Scientist: How does a binder grip a helix that mixes charged side chains with greasy ones? That is the problem posed by this site on an alpha-D-phosphohexomutase C-terminal domain-containing protein from Eubacteriales.

The target sequence is MTEVILEKKQPLSKLAEPVHIYPQVLENIRVKDKRAAREDADAQNAICQVEQKLGKEGRILVRESGTEPVMRVMVETVDPAICREYVDQVISIIIAKGHPEVL

The starting binder, an 89-residue minibinder, is MSELEKLLEKGELSRDTILKIMMLLLKELNEFAKGRKSKKALEEFRKYIIRFYRKLMKKNKKDPEYKEMIKSMFKYLMRRLEEAMKEAQ

Folding the sequences together gives this model.
């Protein structure tokens, strides 16, 4: 019985396949206040909607940097155009809510 | 692009209208990137974005926070455009 924690849901032969890594898009955006940007209700709602639309076929990760005033937005799914569309959607809301650093 | 011009013709631009404008411009940029459009087509789109930015800055004179949002939108769009133009070379 194979009980490797990282491989519990995947047999070893599947890990040896050239797993097609889904395309991903990552954007960093500098913000005035990481906490305010992370806690923004409209941004959180947009992230939730993206999660629902992605379903099983991808994921969205939105994280604040621990050391810099930066929010990171990443989407990975089967189609790079969809990745870009969803990242742009979240970034656009962050911008429209006034979170970005002033130039 | 007619939808963008209709949004621009609204009087005072709300945050929701700015969000719609930004999403439409990004959608258009992404269509160029998807097709791997020529550098010349991307340069024409750059000129359009700059002209559109100037129109937006004229419309919302009373609220400096709106100007900051429009500048942030433009900064993001131009960076994305620069990346697309680099790939077209």
């Amino acid at each position: 019985m194979t009980e490797v924690i990282l491989e519990k849901k995947q047999p070893l032969s599947k890990l040896a396949e050239p797993v097609h890594i889904y395309p991903q898009v990552l954007e960093n955006i500098r913000v005035k206040d990481k906490r305010a940007a992370r806690e923004d209700a409209d941004a959180q709602n947009a992230i939730c909607q993206v999660e629902q639309k992605l379903g099983k076929e991808g994921r969205i990760l939105v994280r604040e940097s621990g050391t810099e005033p930066v929010m990171r937005v990443m989407v990975e799914t089967v189609d790079p155009a969809i990745c870009r569309e969803y990242v742009d959607q979240v970034i656009s809301i962050i911008i429209a809510k006034g979170h970005p650093e002033v130039l | 692009m007619s939808e963008l011009e209709k949004l621009l013709e609204k009087g005072e631009l709300s945050r929701d209208t700015i969000l719609k404008i930004m999403m439409l411009l990004l959608k258009e940029l992404n269509e160029f990137a998807k097709g791997r459009k020529s550098k010349k087509a991307l340069e024409e789109f750059r000129k359009y974005i700059i002209r559109f930015y100037r129109k937006l800055m004229k419309k919302n004179k009373k609220d400096p926070e709106y100007k900051e949002m429009i500048k942030s939108m433009f900064k993001y769009l131009m960076r994305r455009l620069e990346e697309a133009m680099k790939e077209a070379q």

Colleague: The binder meets that helix and the neighbouring loop and strand with its second and fourth helices. All structures and binding effects here are model predictions, not experimental findings.

Scientist: Each mutant edits the template, the best binder so far. Take L19->I, L26->P and K71->Y. L19 rests on target S92, I93 and A96, L26 on target D88, and K71 grazes target L103. True or false: this outperforms the start.

Colleague: False, it is predicted to underperform. I19 loses target S92, Y71 only brushes target V102, and binder N30 loses its hydrogen bond to target D88. Proline may distort the second helix, though it isn't tested alone.

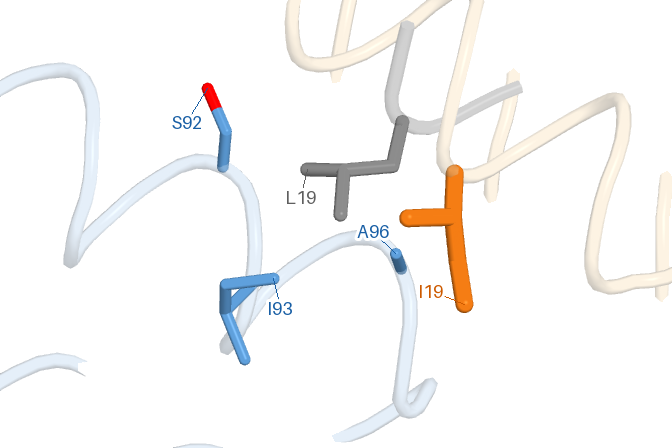
L19->I beside target S92, I93 and A96, with the old side chain gray, the new orange and target residues blue. Dashes in these pictures mark polar contacts in a single prediction; the description keeps to bonds found in a majority of the models.

Scientist: Do R15->K, Y76->L and R80->Y improve affinity? R15 hydrogen-bonds to the target's A96 backbone. Y76 lies against target E27, I91 and I95 and hydrogen-bonds to target D88. R80 pairs with target D88, close to the like-charged target R84.

Colleague: No, predicted affinity drops sharply, and no reliable pose emerges. Removing both a hydroxyl and a positive charge beside target D88 may be responsible.

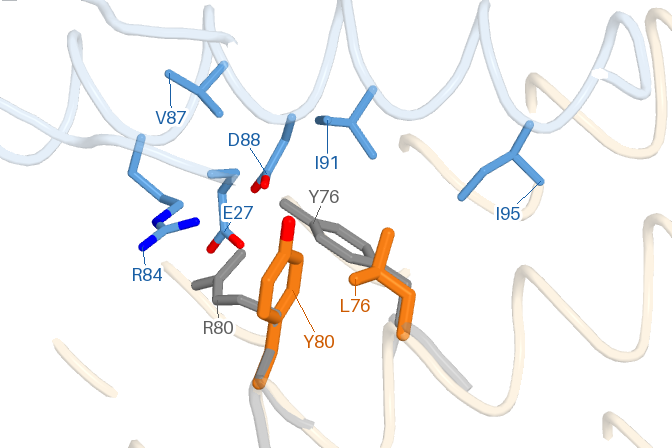
Y76->L and R80->Y, overlaid on the earlier pose, near target R84, D88, I91 and I95.

Scientist: N30 hydrogen-bonds to target D88. Should I expect N30->R to boost binding?

Colleague: Yes, a boost is predicted, and this becomes the template. R30 forms a salt bridge with target D88 and lies along target R84 and E85. Arginine's charge and reach probably suit this acidic patch better than a short, neutral amide.

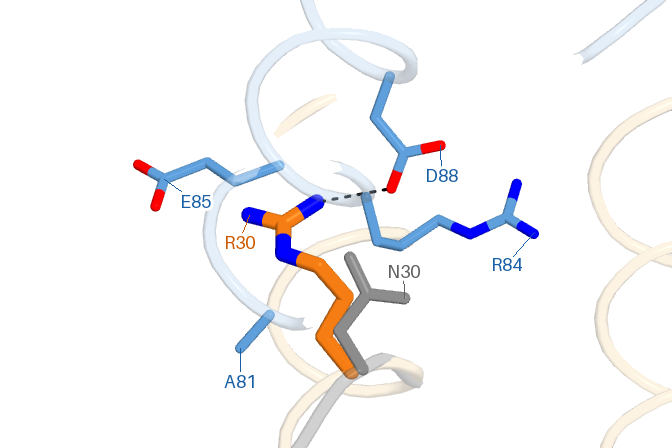
N30->R beside target R84, E85 and D88.

Scientist: How do L26->I, M69->A and R80->A alter recognition? L26 touches target D88, M69 covers target I95 and A96, and R80 bridges to target D88.

Colleague: Predicted recognition worsens greatly, leaving no trustworthy pose. The alanines remove hydrophobic bulk and a charge, and isoleucine branches close to the backbone; any of these could contribute.

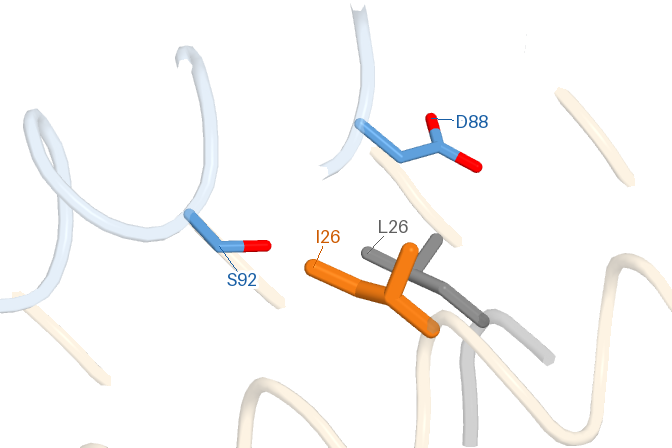
L26->I, overlaid on the earlier pose, near target D88 and S92.

Scientist: M69 covers target I95 and A96, while L13 and K75 make no lasting contact. True or false: L13->I, M69->I and K75->R outperform the template.

Colleague: True, in the model, and all three enter the template. I69 adds target G98, R75 reaches target L103, and I13 stays clear. Binder E65 gains a salt bridge to target K32, while R15 loses its bond to target A96 and M23 loosens. Better packing against the target's terminal loop may explain the gain, but no edit is isolated.

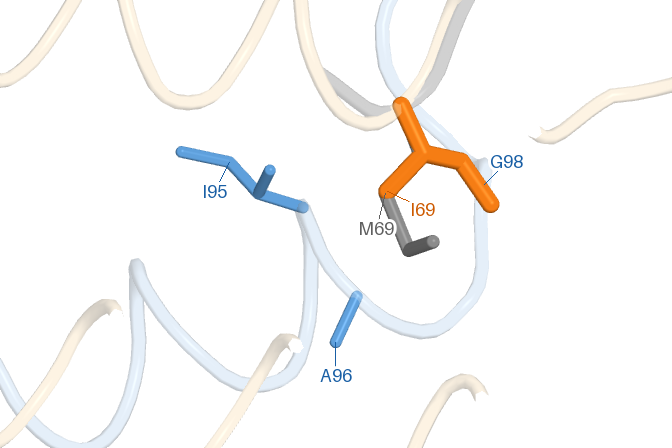
M69->I beside target I95, A96 and G98.

Scientist: Do K6->A, E68->Q and R79->K improve affinity? K6 is off the interface, E68 touches target V102, and R79 pairs with target E27.

Colleague: No, predicted affinity is steady, so the template stays. Q68 and K79 keep those contacts, and binder E83 pairs with target R84. Packing on valine presumably needs no charge.

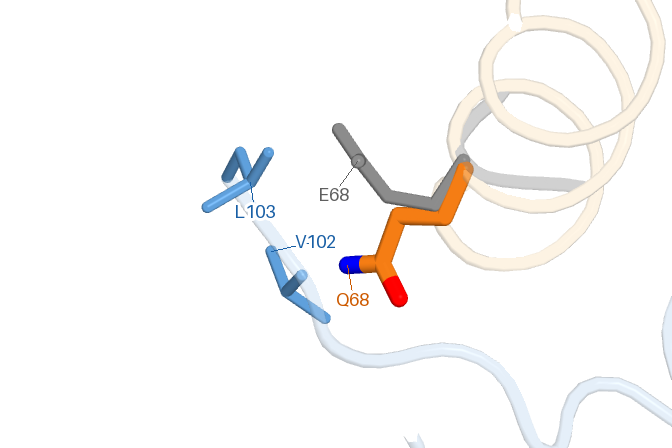
E68->Q beside target V102 and L103.

Scientist: Should I expect a boost from E68->Q and R79->K with M23->L instead? M23 only skims target Q89 and S92.

Colleague: No, expect no change. L23 settles against both, but binder L19 loses target A96, perhaps an even trade.

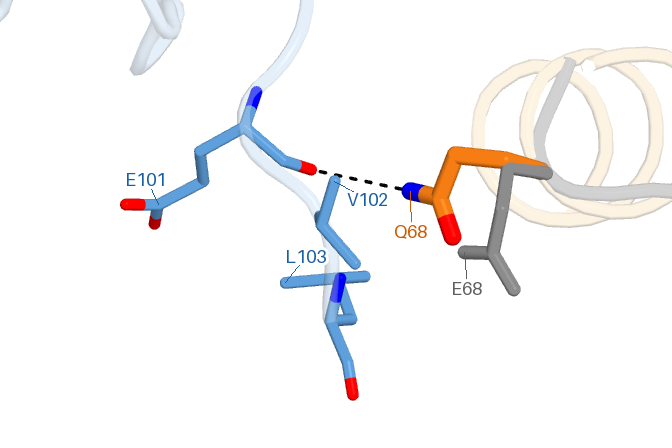
E68->Q near target E101, V102 and L103.

Scientist: How do E65->Y, E68->Y and S72->M alter recognition? The old residues meet target K32, V102 and P100, respectively.

Colleague: Predicted recognition worsens. Y65 loses the salt bridge and M72 keeps its contact, while Y68 spreads over target G98, P100, E101 and V102, hydrogen-bonding to the P100 backbone. Those extra contacts don't explain a decline; the added bulk may fit poorly.

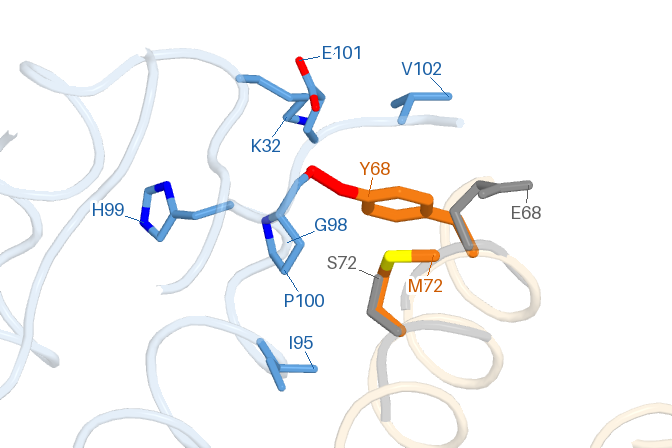
E68->Y and S72->M near target G98, P100, E101 and V102.

Scientist: R79 pairs with target E27. True or false: R79->K alone outperforms the template.

Colleague: False, the two are predicted to tie. Lysine keeps the positive charge and the salt bridge.

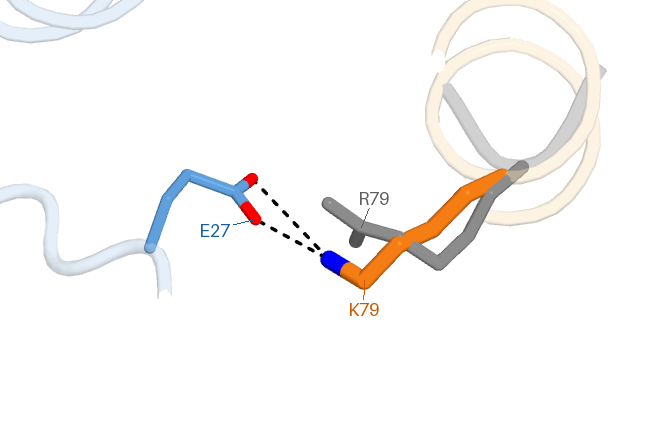
R79->K beside target E27.

Scientist: K34, in the second helix, has no stable target contact. Does K34->R improve affinity?

Colleague: No, computed affinity holds steady. R34 finds no partner either.

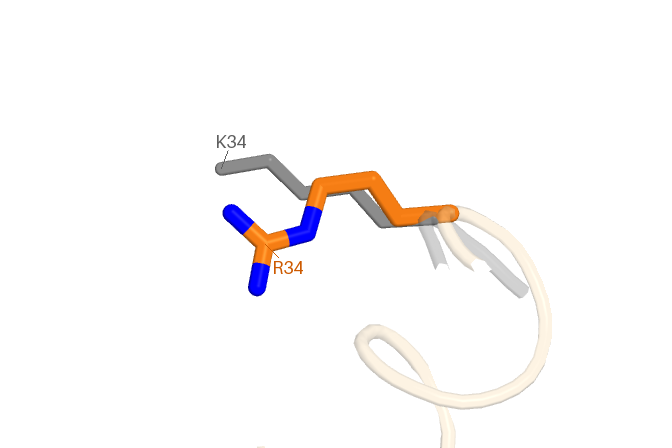
K34->R, with no target residue close enough to draw.

Scientist: Should I expect a boost from L26->S, Y76->M and R79->N? L26 touches target D88, Y76 spans target E27, D88, I91 and I95, and R79 bridges to target E27.

Colleague: No, expect a steep decline. S26 hardly reaches target D88 and N79 loses its bridge. M76 keeps both isoleucines but has no hydroxyl to offer the aspartate. Weakened contact around target D88 is a plausible cause.

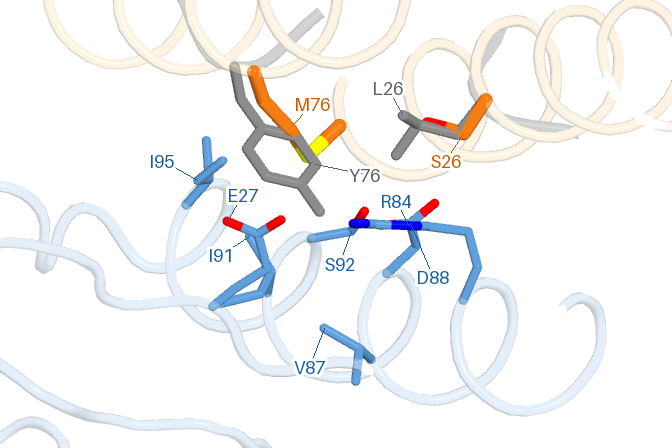
Y76->M and L26->S near target E27, D88, I91 and I95.

Scientist: R46, in the third helix, is off the interface. How does R46->Q alter recognition?

Colleague: Predicted recognition is unchanged. Q46 also stays clear, so that charge seems unimportant.

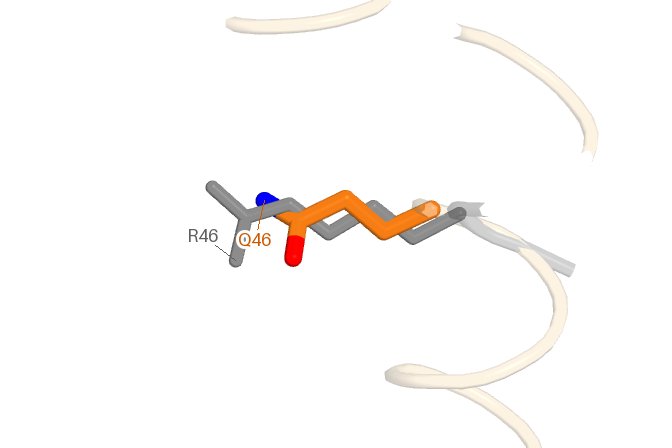
R46->Q, with no target residue in range.

Scientist: L81, in the fourth helix, makes no lasting target contact. True or false: L81->I outperforms the template.

Colleague: False, the model has them level. I81 makes none either, and a new hydrogen bond from binder R75 to the target's E101 backbone brings no evident gain.

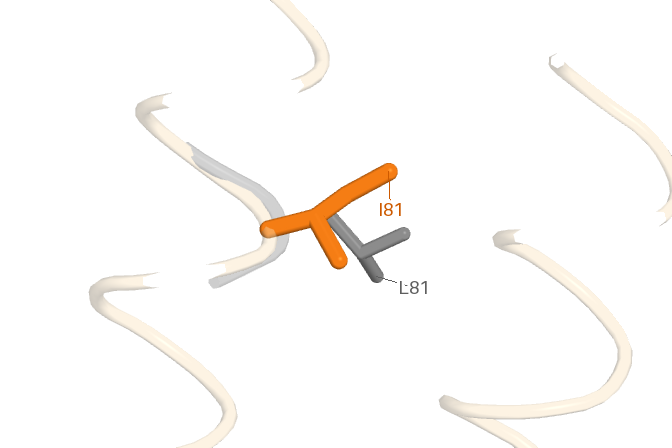
L81->I, with no target residue nearby.

Scientist: E65 pairs with target K32. Does E65->K improve affinity?

Colleague: No, predicted affinity is steady. The bridge goes, and binder R15 switches its backbone hydrogen bond from target K97 to A96, packing on both. Either the bridge is worth little or that shift compensates.

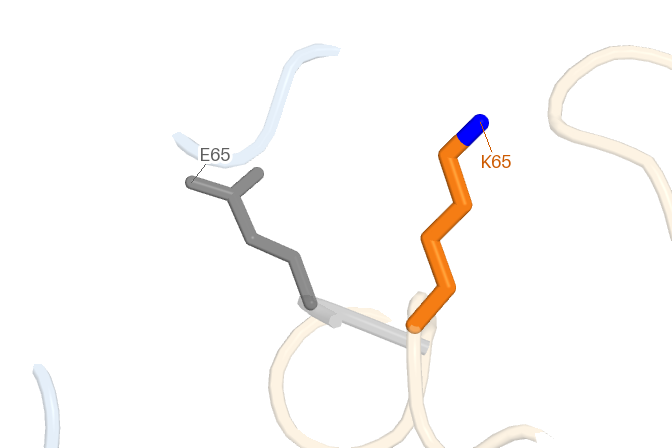
E65->K, with the old binder overlaid on the new pose and no target residue in range.

Scientist: Should I expect a boost from M23->S, R30->N and M73->W? M23 skims target Q89 and S92, R30 bridges to target D88, and M73 grazes target I95.

Colleague: No, expect a decline. S23 loses contact, W73 still only grazes, and N30 returns to a neutral hydrogen bond. That fits arginine's earlier advantage, though the other edits may contribute.

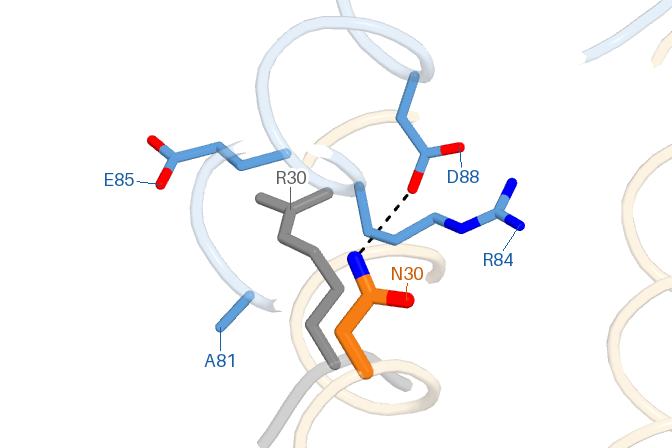
R30->N beside target R84, E85 and D88.

Scientist: How does R79->A alter recognition, given R79's bridge to target E27?

Colleague: Predicted recognition is unchanged. A79 loses contact, but binder R80 switches from target D88 to E27, and binder Y76 hydrogen-bonds to target R84. The neighbours seem to cover the loss.

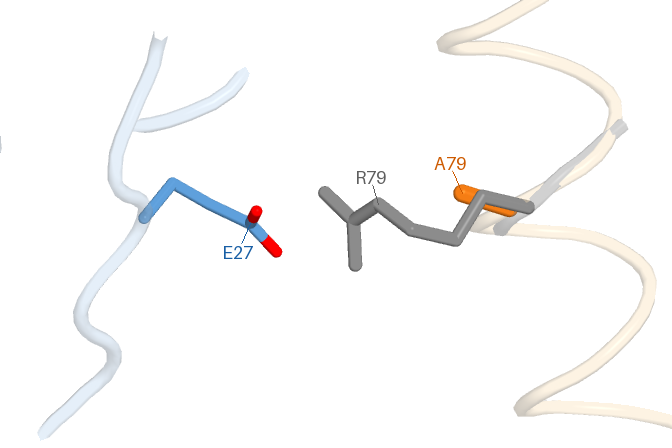
R79->A near target E27.

Scientist: L19 rests on target S92, I93 and A96. True or false: L19->Q outperforms the template.

Colleague: False, a tie is predicted. Q19 keeps that packing and hydrogen-bonds to target S92, while binder M23 packs more closely. The new bond may just repay the cost of taking an amide out of water.

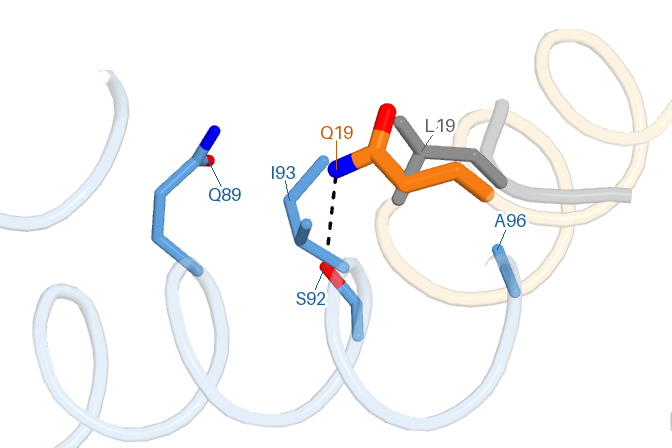
L19->Q beside target S92, I93 and A96.

Scientist: L26 sits against target D88. Does L26->Y improve affinity?

Colleague: No, predicted affinity drops. Y26 still touches that aspartate, but binder L19 loses target A96 while M23 gains target Q89. The ring may shift the second helix. Since every mutant replacing L26 fares worse, leucine's shape probably matters, though only this edit is isolated.

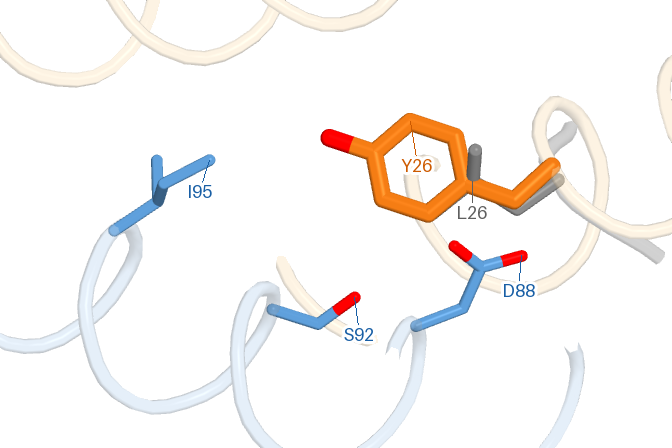
L26->Y near target D88, S92 and I95.

Scientist: Which design is best overall?

Colleague: The template carrying L13->I, N30->R, M69->I and K75->R, predicted to bind far better than the start, with a confidently modelled interface.

Its sequence is MSELEKLLEKGEISRDTILKIMMLLLKELREFAKGRKSKKALEEFRKYIIRFYRKLMKKNKKDPEYKEIIKSMFRYLMRRLEEAMKEAQ

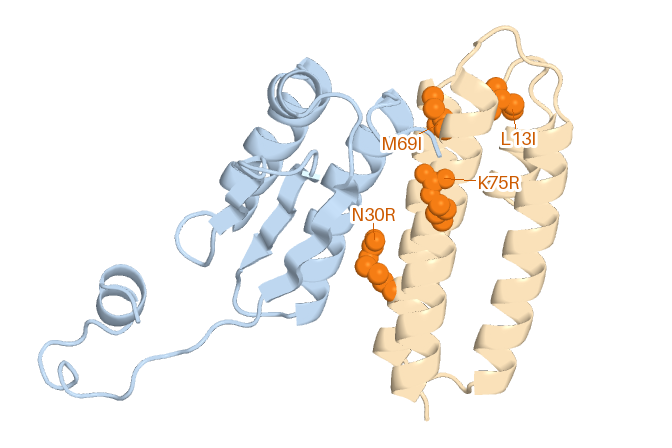
The final complex, with the target pale blue, the binder pale orange and side chains that differ from the start as orange spheres.

Scientist: What does this target want from a binder?

Colleague: The predictions favor surrounding target D88 with an arginine at binder position 30, a leucine at 26, the hydroxyl of Y76 and the charge of R80. Mutants replacing Y76 or R80 fare far worse, though always alongside other edits. They also favor hydrophobic cover for target I91, I95 and A96, supplied by binder M22, I69 and the ring of Y76, with R75 reaching target L103. I69 and R75 are supported only as part of a group.

Binder positions 19, 65 and 79 are forgiving, accepting glutamine, lysine and alanine respectively, and the single edits away from the interface change little. The predictions argue against replacing L26, stripping the binder's polar groups from around target D88, or loading positions 65, 68 and 72 with bulky side chains all at once.